The target was a DinB family protein from Chitinophaga: MLNKILPALFDIAIDALKEEIKLYETEAAIWKVAPGIANSGGNLCLHLCGNIRHFVGAVLGDTGYQRDRPYEFAAKDLPRSVLLEAIEDTRKTIATVIPTLSDELLVADFKDNPMNQPMTYGTFVTHLYGHFRYHTGQINYHRRLIK

The starting antibody Fv, with heavy (HC) and light (LC) chains each numbered sequentially, was: VH: DVQLQESGPSLVKPSQTLSLTCSVTGDSGRNKAWSWIRKFPGNRLEYMGFVARFNRTNYNPSLKSRISITRDTSKNQYYLDLNSVTTEDTATYYCANYNFDYWGQGTLVTVSA VL: DIVLTQSPATLSVTPGNSVSLSCRASQSVKSLLHWYQQKSHESPRLLIKYASVLMSGIPSRFSGSGSGTDFTLSINSVETEDFGMYFCQQLYTADRTFGGGTKLEIK

Folding the sequences together gives this model.
């Protein structure tokens, strides 16, 4: 069940993130920070793509993706096209891997989860969806408030 | 540099199981999802499926009842079994990585009585 | 199943001229479309991923465009090594369908 529901929801979430990145008035605005804003929209986008490609891709799907989390937050002034490519690669990762997660796996305990709490694989991937929408909301406000 | 090589019989009789091996070198021991693709006479390509960690698979629905893709991580080898073959399964069989940027050279399998 | 229709089936061109190859999907595949070249006796070679991203080592005369259902591969100033088969592939659904191919040949 969840292995069909989450791909559909993620596809909508990916479309939303892609639209937010396209709607920035300038490429420079994607990378700006301001008082009270710790992370640019560009860094949040890289973080979301890296997060999904790592946990859904590398950890659950053996895709071979090698995450550079420090780079997700250190990168500056990349072309918008680089972000759009990362978003599409993230869509492919979700579409490829999440449907393969059996109902049996989804209810199984994820012992080495990054949250250091008892949780199932199903809870973990649902958390990843919530995390994705949370930061996309931050990107929406960043875009609307930063010039 | 990743290299892929397909191996197996070049001739299989109808109703038998076609069994092929993809051997991967240069992958530094990291497990990756690997795919099988075939090319029919007349230049039509067909994605067959892939195998990932825990033997999880993603198969082309058109092959679902006949296909099995498995792996042996100790040998860095990936296997294709296609059951109940007919002459229409005559094709060149390729293995490729998850991103489709590395392909083997292909192996022609003829299904004939 | 998503059907990819490539046109034309055969495209004859004099080297130096530019061409465009079409791939049309029966329903949206977003931008999850790859383009491959396959020359005689060779394995497919990934040219363009995600509709428009040129792979490293592919000459800049190749480019891709489109999203949703309509996609185009363009080759500016075709060179003799470009002749062969060209395939599109969608990666949006599990069947990962290929198009029927376009043969690019010398006029």
């Amino acid at each position: 069940m969840l292995n069909k529901i989450l791909p559909a929801l993620f596809d909508i979430a990916i479309d939303a993130l892609k639209e937010e990145i396209k709607l920035y008035e300038t490429e420079a605005a994607i990378w700006k920070v301001a008082p009270g804003i710790a992370n640019s929209g560009g860094n949040l986008c890289l973080h979301l793509c890296g997060n999904i490609r790592h946990f859904v891709g590398a950890v659950l799907g053996d895709t071979g993706y090698q995450r550079d989390r420090p780079y997700e937050f250190a990168a500056k002034d990349l072309p918008r096209s680089v972000l759009l490519e990362a978003i599409e690669d993230t869509r492919k990762t979700i579409a490829t891997v999440i449907p393969t997660l059996s109902d049996e796996l989804l209810v199984a305990d994820f012992k080495d989860n990054p949250m250091n709490q008892p949780m199932t694989y199903g809870t973990f991937v649902t958390h990843l969806y919530g995390h994705f929408r949370y930061h996309t909301g931050q990107i929406n406000y960043h875009r609307r408030l930063i010039k | 540099d990743v290299q892929l090589q397909e191996s197996g019989p070049s001739l299989v009789k109808p109703s038998q199981t076609l069994s092929l091996t993809c051997s991967v070198t240069g992958d530094s021991g990291r497990n990756k999802a690997w795919s099988w693709i075939r090319k029919f006479p007349g230049n039509r390509l067909e994605y067959m499926g892939f195998v990932a960690r825990f033997n999880r698979t993603n198969y082309n629905p058109s092959l679902k009842s006949r296909i099995s893709i498995t792996r042996d991580t100790s040998k860095n080898q990936y296997y294709l079994d296609l059951n109940s073959v007919t002459t229409e399964d005559t094709a060149t069989y390729y293995c490729a990585n998850y991103n489709f940027d590395y392909w083997g050279q292909g192996t022609l399998v003829t299904v004939s009585a | 199943d998503i059907v990819l229709t490539q046109s034309p089936a055969t495209l004859s061109v004099t080297p130096g001229n530019s061409v465009s190859l079409s791939c049309r999907a029966s329903q949206s595949v977003k931008s999850l479309l790859h383009w491959y070249q396959q020359k005689s006796h060779e394995s497919p070679r990934l040219l363009i991923k995600y509709a428009s991203v040129l792979m490293s080592g592919i000459p800049s005369r190749f480019s891709g465009s489109g999203s949703g259902t309509d996609f185009t591969l363009s080759i500016n100033s075709v060179e003799t090594e470009d002749f062969g088969m060209y395939f599109c592939q969608q990666l949006y659904t599990a069947d990962r369908t290929f198009g029927g191919g376009t043969k690019l040949e010398i006029k």

Every structure and effect reported here rests on a computed prediction of the interface, not on measurement.

The first mutant combined HC S28T/A33V with LC L32M. HC S28 had no steady contact, HC A33 formed a backbone hydrogen bond with target D62, and LC L32 lay against target E88, R91 and K92. If these changes went ahead, the prediction ran, the starting design would be much the better binder. No reliable pose emerged to explain why, and the starting design remained the current lead.

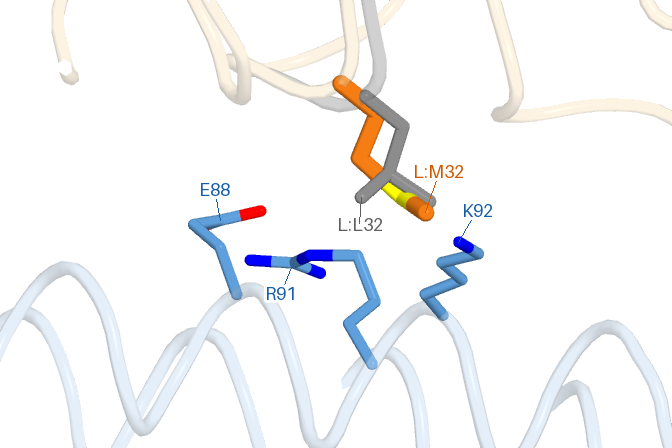
LC L32M beside target E88, R91 and K92, with the old side chain gray, the new one orange and target residues blue. Here and below, any dashes link polar atoms that lie close in one sampled model; the text follows the consensus of the predictions, so the two can differ.

Next came HC W34I/R53G/F54G. Only HC R53 had engaged the target steadily, resting on D62 and bonding to it through the backbone. This mutant was predicted to associate more readily than the current lead, and replaced it. HC G53 kept the backbone bond, HC G54 grazed target D62, and HC I34 made no steady contact. The flexible glycines may have helped the loop settle, although no change was tested alone.

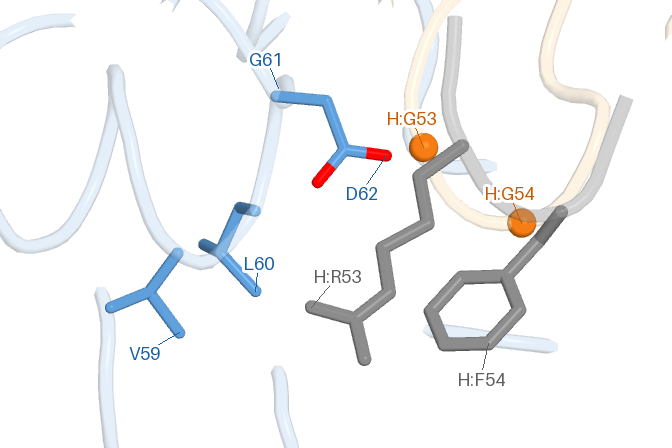
HC R53G/F54G beside target V59, L60, G61 and D62.

HC N31S/G53R was paired with LC L91V. HC N31 had brushed target D62, the HC G53 backbone had bonded to it, and LC L91 had touched target K92. Of mutant and current lead, neither was clearly the better predicted binder, so the lead stayed. The restored arginine added a salt bridge to target D62 and a bond to the V59 backbone, while LC V91 still met K92. HC R56 lost its contact with target T100, perhaps offsetting those gains.

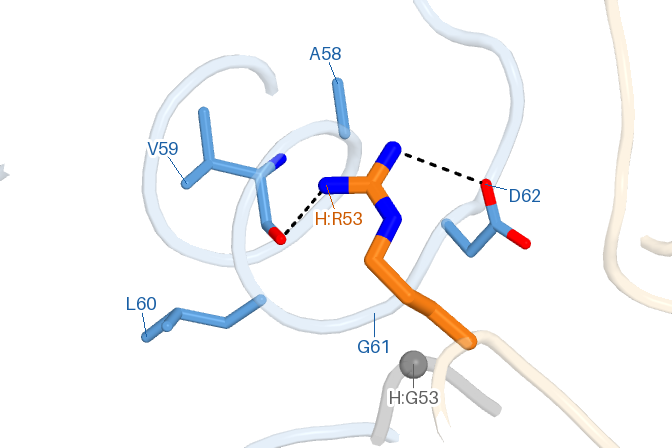
HC G53R with target residues A58 through D62.

HC Y98V with LC L32V/Y50F altered three neighbors of target K92. HC Y98 also touched target T63 and T96, LC L32 touched E88 and R91, and LC Y50 hydrogen-bonded to D89. The predicted effect was a far looser hold, with no dependable pose. Smaller side chains and a missing hydroxyl plausibly left this target helix poorly gripped.

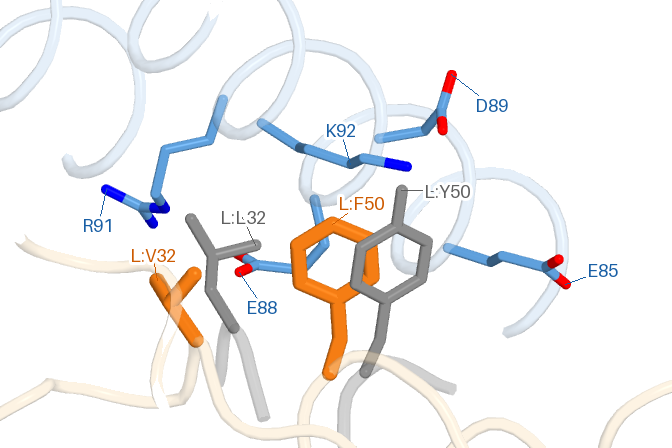
LC L32V/Y50F laid onto the earlier pose, near target E88, D89, R91 and K92.

LC K30D/Y50D/Y92R changed the charges facing the target. LC K30 had formed salt bridges with target D11 and D15, while LC Y50 and Y92 bonded to target D89 and D11, respectively. Were the changes adopted, the current lead was expected to be the better binder by far. The mutant could not be placed with confidence, but both new aspartates would have faced acidic residues, making repulsion a likely cause.

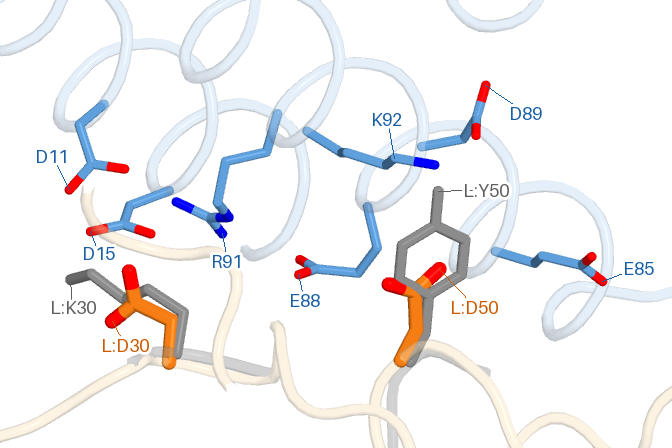
LC K30D/Y50D laid onto the earlier pose, near target D11, D15, E88 and D89.

HC F50Y with LC Y92D altered one ring lying on target T96 and T100 and another bonded to target D11. The mutant was predicted to associate much less readily than the current lead, and its pose was uncertain. The added hydroxyl may have crowded the threonines, or the aspartate may have repelled D11.

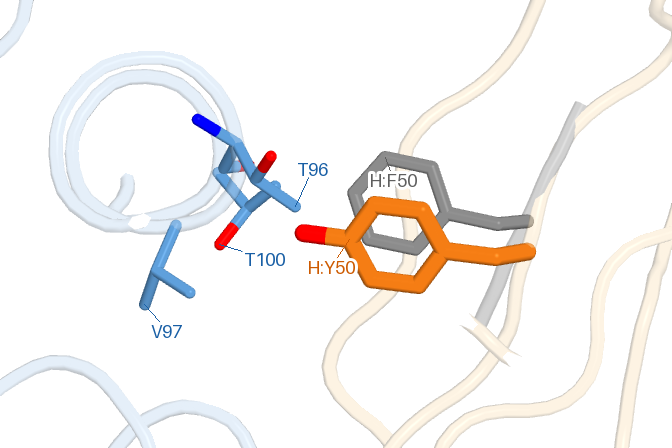
HC F50Y laid onto the earlier pose, near target T96, V97 and T100.

HC K32A/Y98W/N99Q replaced a lysine resting on target D62, the tyrosine spanning target T63, K92 and T96, and an asparagine bonded to K92. Of the two designs, the current lead was by far the better predicted binder. No trustworthy pose was found. Tryptophan and glutamine are both larger than the residues they replaced and may not have fitted around target K92.

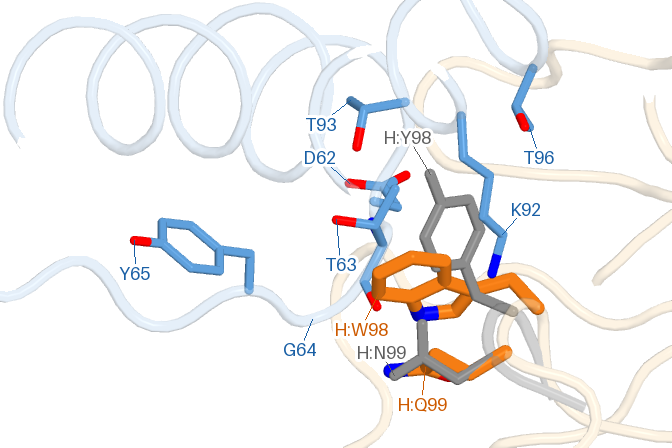
HC Y98W/N99Q laid onto the earlier pose, near target T63, K92, T93 and T96.

HC Y98G with LC L91D exchanged that same tyrosine and the leucine touching target K92. The modelled hold became far looser. LC D91 gained a salt bridge to K92, but HC G98 scarcely reached that lysine, and HC F50 lost target T96. A new charge pair apparently could not make up for the lost packing.

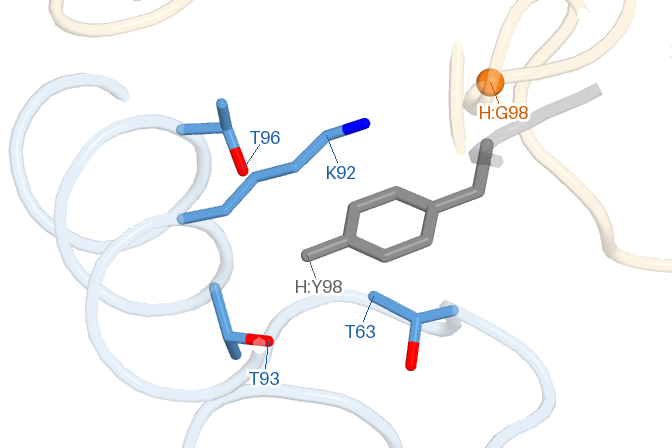
HC Y98G with target T63, K92, T93 and T96.

HC A33V was then combined with LC L32M/M55V. HC A33 had its backbone bond to target D62, LC L32 lay on target E88, R91 and K92, and LC M55 had no steady contact. With these changes, the current lead was predicted to be far outperformed, and the mutant took its place. HC V33 now rested on target T63, LC M32 kept the leucine's partners, and HC G53 gained a backbone bond to target G61. LC V55 made no steady contact. A snugger fit to the target loop may have helped. Yet HC A33V and LC L32M had also appeared in the first mutant, so the result evidently depended on the accompanying changes.

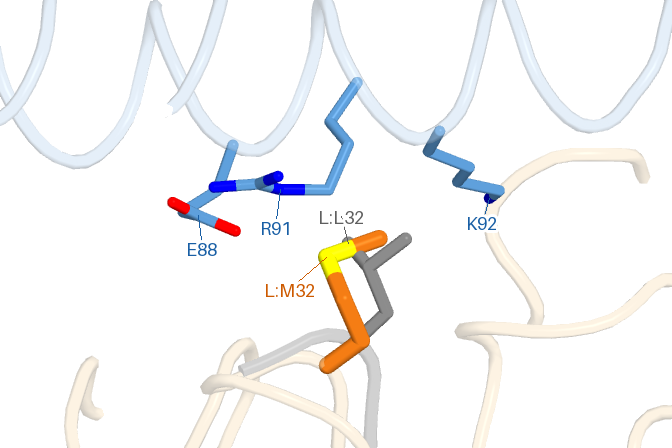
LC L32M with target E88, R91 and K92.

HC Y98F with LC S31H/Y50N replaced three hydroxyl-bearing residues, which had hydrogen-bonded to target T93, K18 and D89, respectively. The mutant was expected to associate far less readily than the current lead. No convincing pose resulted. Phenylalanine cannot form tyrosine's side-chain hydrogen bonds, but losing the LC Y50 ring could have mattered as much.

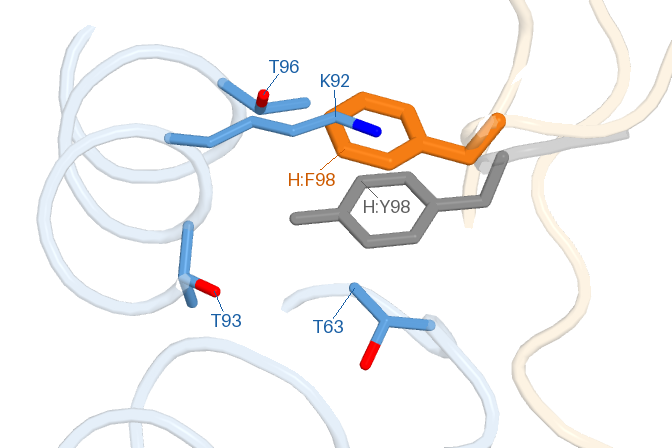
HC Y98F laid onto the earlier pose, near target T63, K92, T93 and T96.

HC V33L/F50Y/R56G followed. HC V33 had touched target T63, HC F50 had covered T96 and T100, and HC R56 had lain along target T100 and L101 while bonding to the L60 backbone. Between mutant and current lead, the prediction strongly favored the lead as a binder. The pose was unresolved, leaving both crowding by the larger residues and loss of the arginine as possible causes.

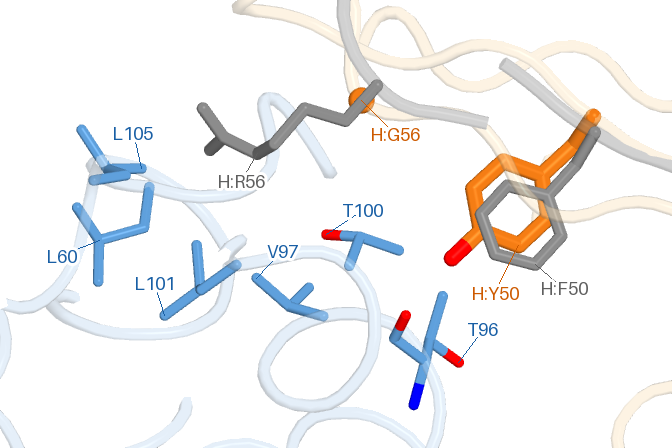
HC F50Y/R56G laid onto the earlier pose, near target L60, T96, T100 and L101.

LC A94P/R96Q changed an alanine with no steady contact and an arginine hydrogen-bonded to target T96. The predicted hold was tighter, and this mutant became the current lead. LC P94 only grazed target A95, and LC Q96 had no lasting partner, so the contacts did not explain the gain. Proline may have stiffened the loop in a useful shape.

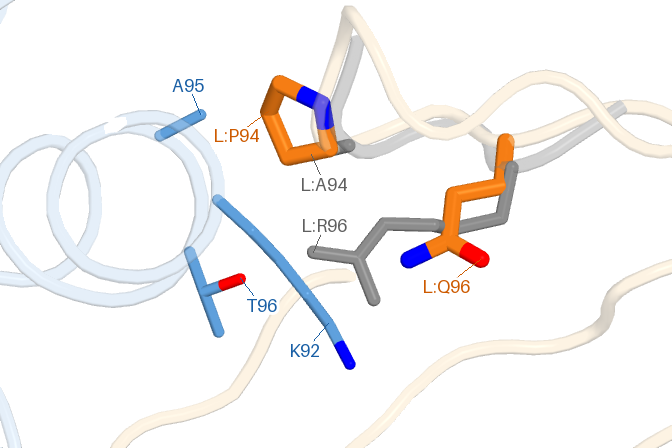
LC A94P/R96Q with target K92, A95 and T96.

HC A52H/G54N was joined with LC K30Y. The HC residues had lightly touched target G61 and D62, while LC K30 bridged to target D11 and D15 close to the like-charged R91. If these changes were made, the current lead was computed to remain much the better binder. HC H52 and N54 bonded to the target backbone at G61 and L60, and LC Y30 lay against D11, D15 and R91. The lost LC salt bridges may have outweighed the new bonds.

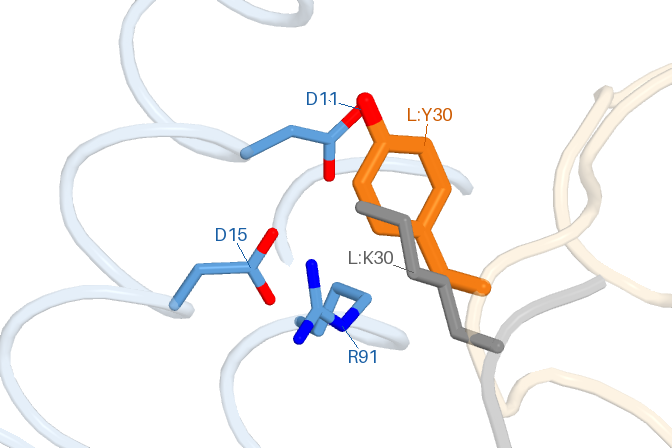
LC K30Y with target D11, D15 and R91.

HC F100D with LC K30Q replaced a ring that skimmed target K92 and, again, the lysine paired with target D11 and D15. Association was predicted to be far less ready than for the current lead, and no firm pose emerged. A need for positive charge at LC 30 would fit every substitution tried there, although the new HC aspartate might also have disturbed the antibody's own packing.

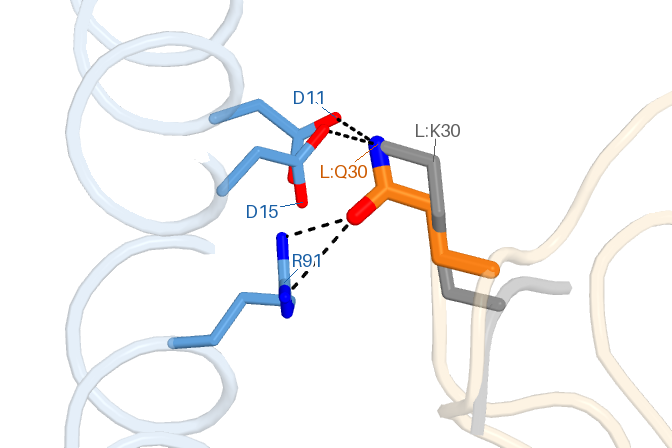
LC K30Q laid onto the earlier pose, near target D11, D15 and R91.

HC R56V/F100W was tried with LC Y50F. HC R56 had bonded to the target L60 backbone, HC F100 had skimmed target K92, and LC Y50 had bonded to target D89. Of the two designs, the far better predicted binder was the current lead. HC V56 reached only target T100, HC W100 still just brushed K92, and LC F50 touched D89 without bonding to it. The two missing hydrogen bonds probably contributed.

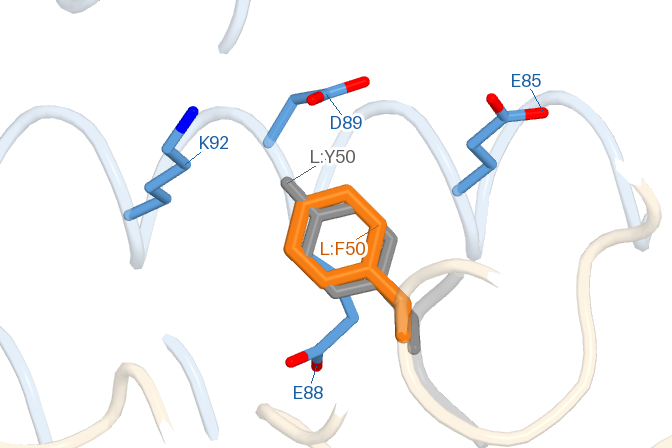
LC Y50F with target E85, E88, D89 and K92.

HC R56K/Y98H exchanged the arginine at target L60, T100 and L101 and the tyrosine at target T63, K92, T93 and T96. The effect on the modelled hold was a loosening. HC K56 kept the packing but not the L60 bond, and HC H98 bonded to T96 while giving up T63 and T93. These similar but shorter side chains seemed to preserve only part of the original fit.

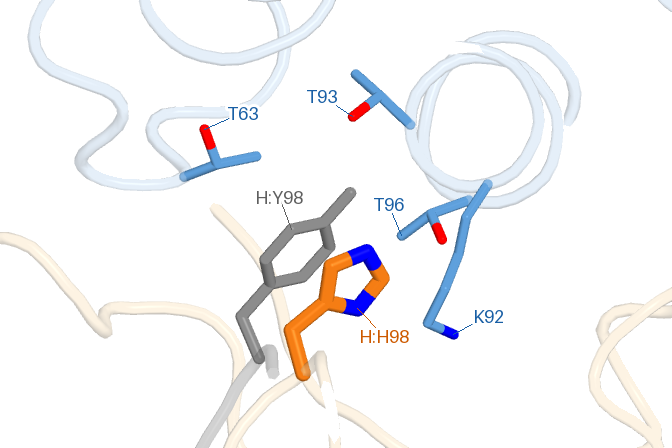
HC Y98H with target T63, K92, T93 and T96.

HC G53Y with LC L91M changed a glycine whose backbone bonded to target G61 and the leucine against target K92. Had these changes gone ahead, the current lead would have been much the better predicted binder. HC Y53 spread over target L60, G61 and D62 without the backbone bond, and LC M91 made no steady contact. Either loss could have been responsible.

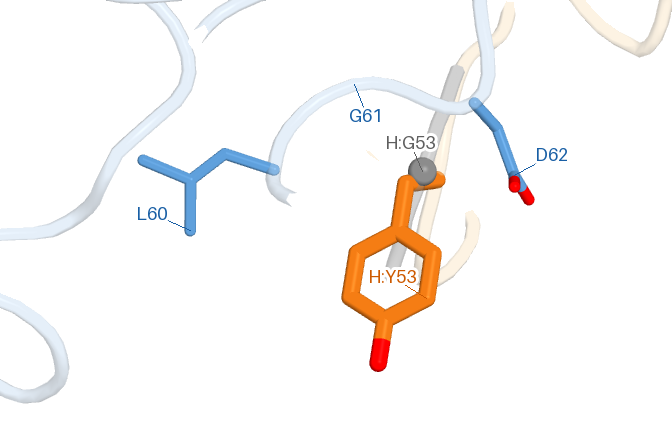
HC G53Y with target L60, G61 and D62.

The best design overall, predicted to bind far better than the start, carried HC A33V/W34I/R53G/F54G and LC L32M/M55V/A94P/R96Q: VH: DVQLQESGPSLVKPSQTLSLTCSVTGDSGRNKVISWIRKFPGNRLEYMGFVAGGNRTNYNPSLKSRISITRDTSKNQYYLDLNSVTTEDTATYYCANYNFDYWGQGTLVTVSA VL: DIVLTQSPATLSVTPGNSVSLSCRASQSVKSMLHWYQQKSHESPRLLIKYASVLVSGIPSRFSGSGSGTDFTLSINSVETEDFGMYFCQQLYTPDQTFGGGTKLEIK

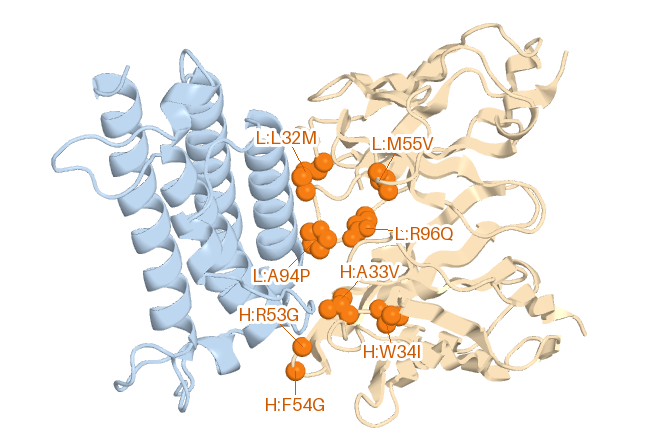
The final complex, with the target pale blue, the binder pale orange and side chains that differ from the start as orange spheres.

The predictions favored a binder that gripped the target helix from E85 to T100 with aromatic and aliphatic side chains. Tyrosines at HC 98 and LC 50 combined packing with hydrogen bonds to target T93 and D89, HC F50 covered T96 and T100, and LC M32 and L91 met K92. Along target L60 to T63, the preferred set was valine at HC 33, glycines at HC 53 and 54 (though arginine was tolerated at 53), and arginines at HC 56 and 71, reaching the L60 backbone and D62. The acidic target pair D11 and D15 was best served by lysine at LC 30, with LC Y92 alongside.

The predictions disfavored mutants that put aspartate opposite acidic patches, removed the charge at LC 30, or replaced HC F50, HC R56, HC Y98 or LC Y50, even conservatively. Because changes always came in groups, these preferences remained inferences, and added contacts alone were a poor guide to predicted binding.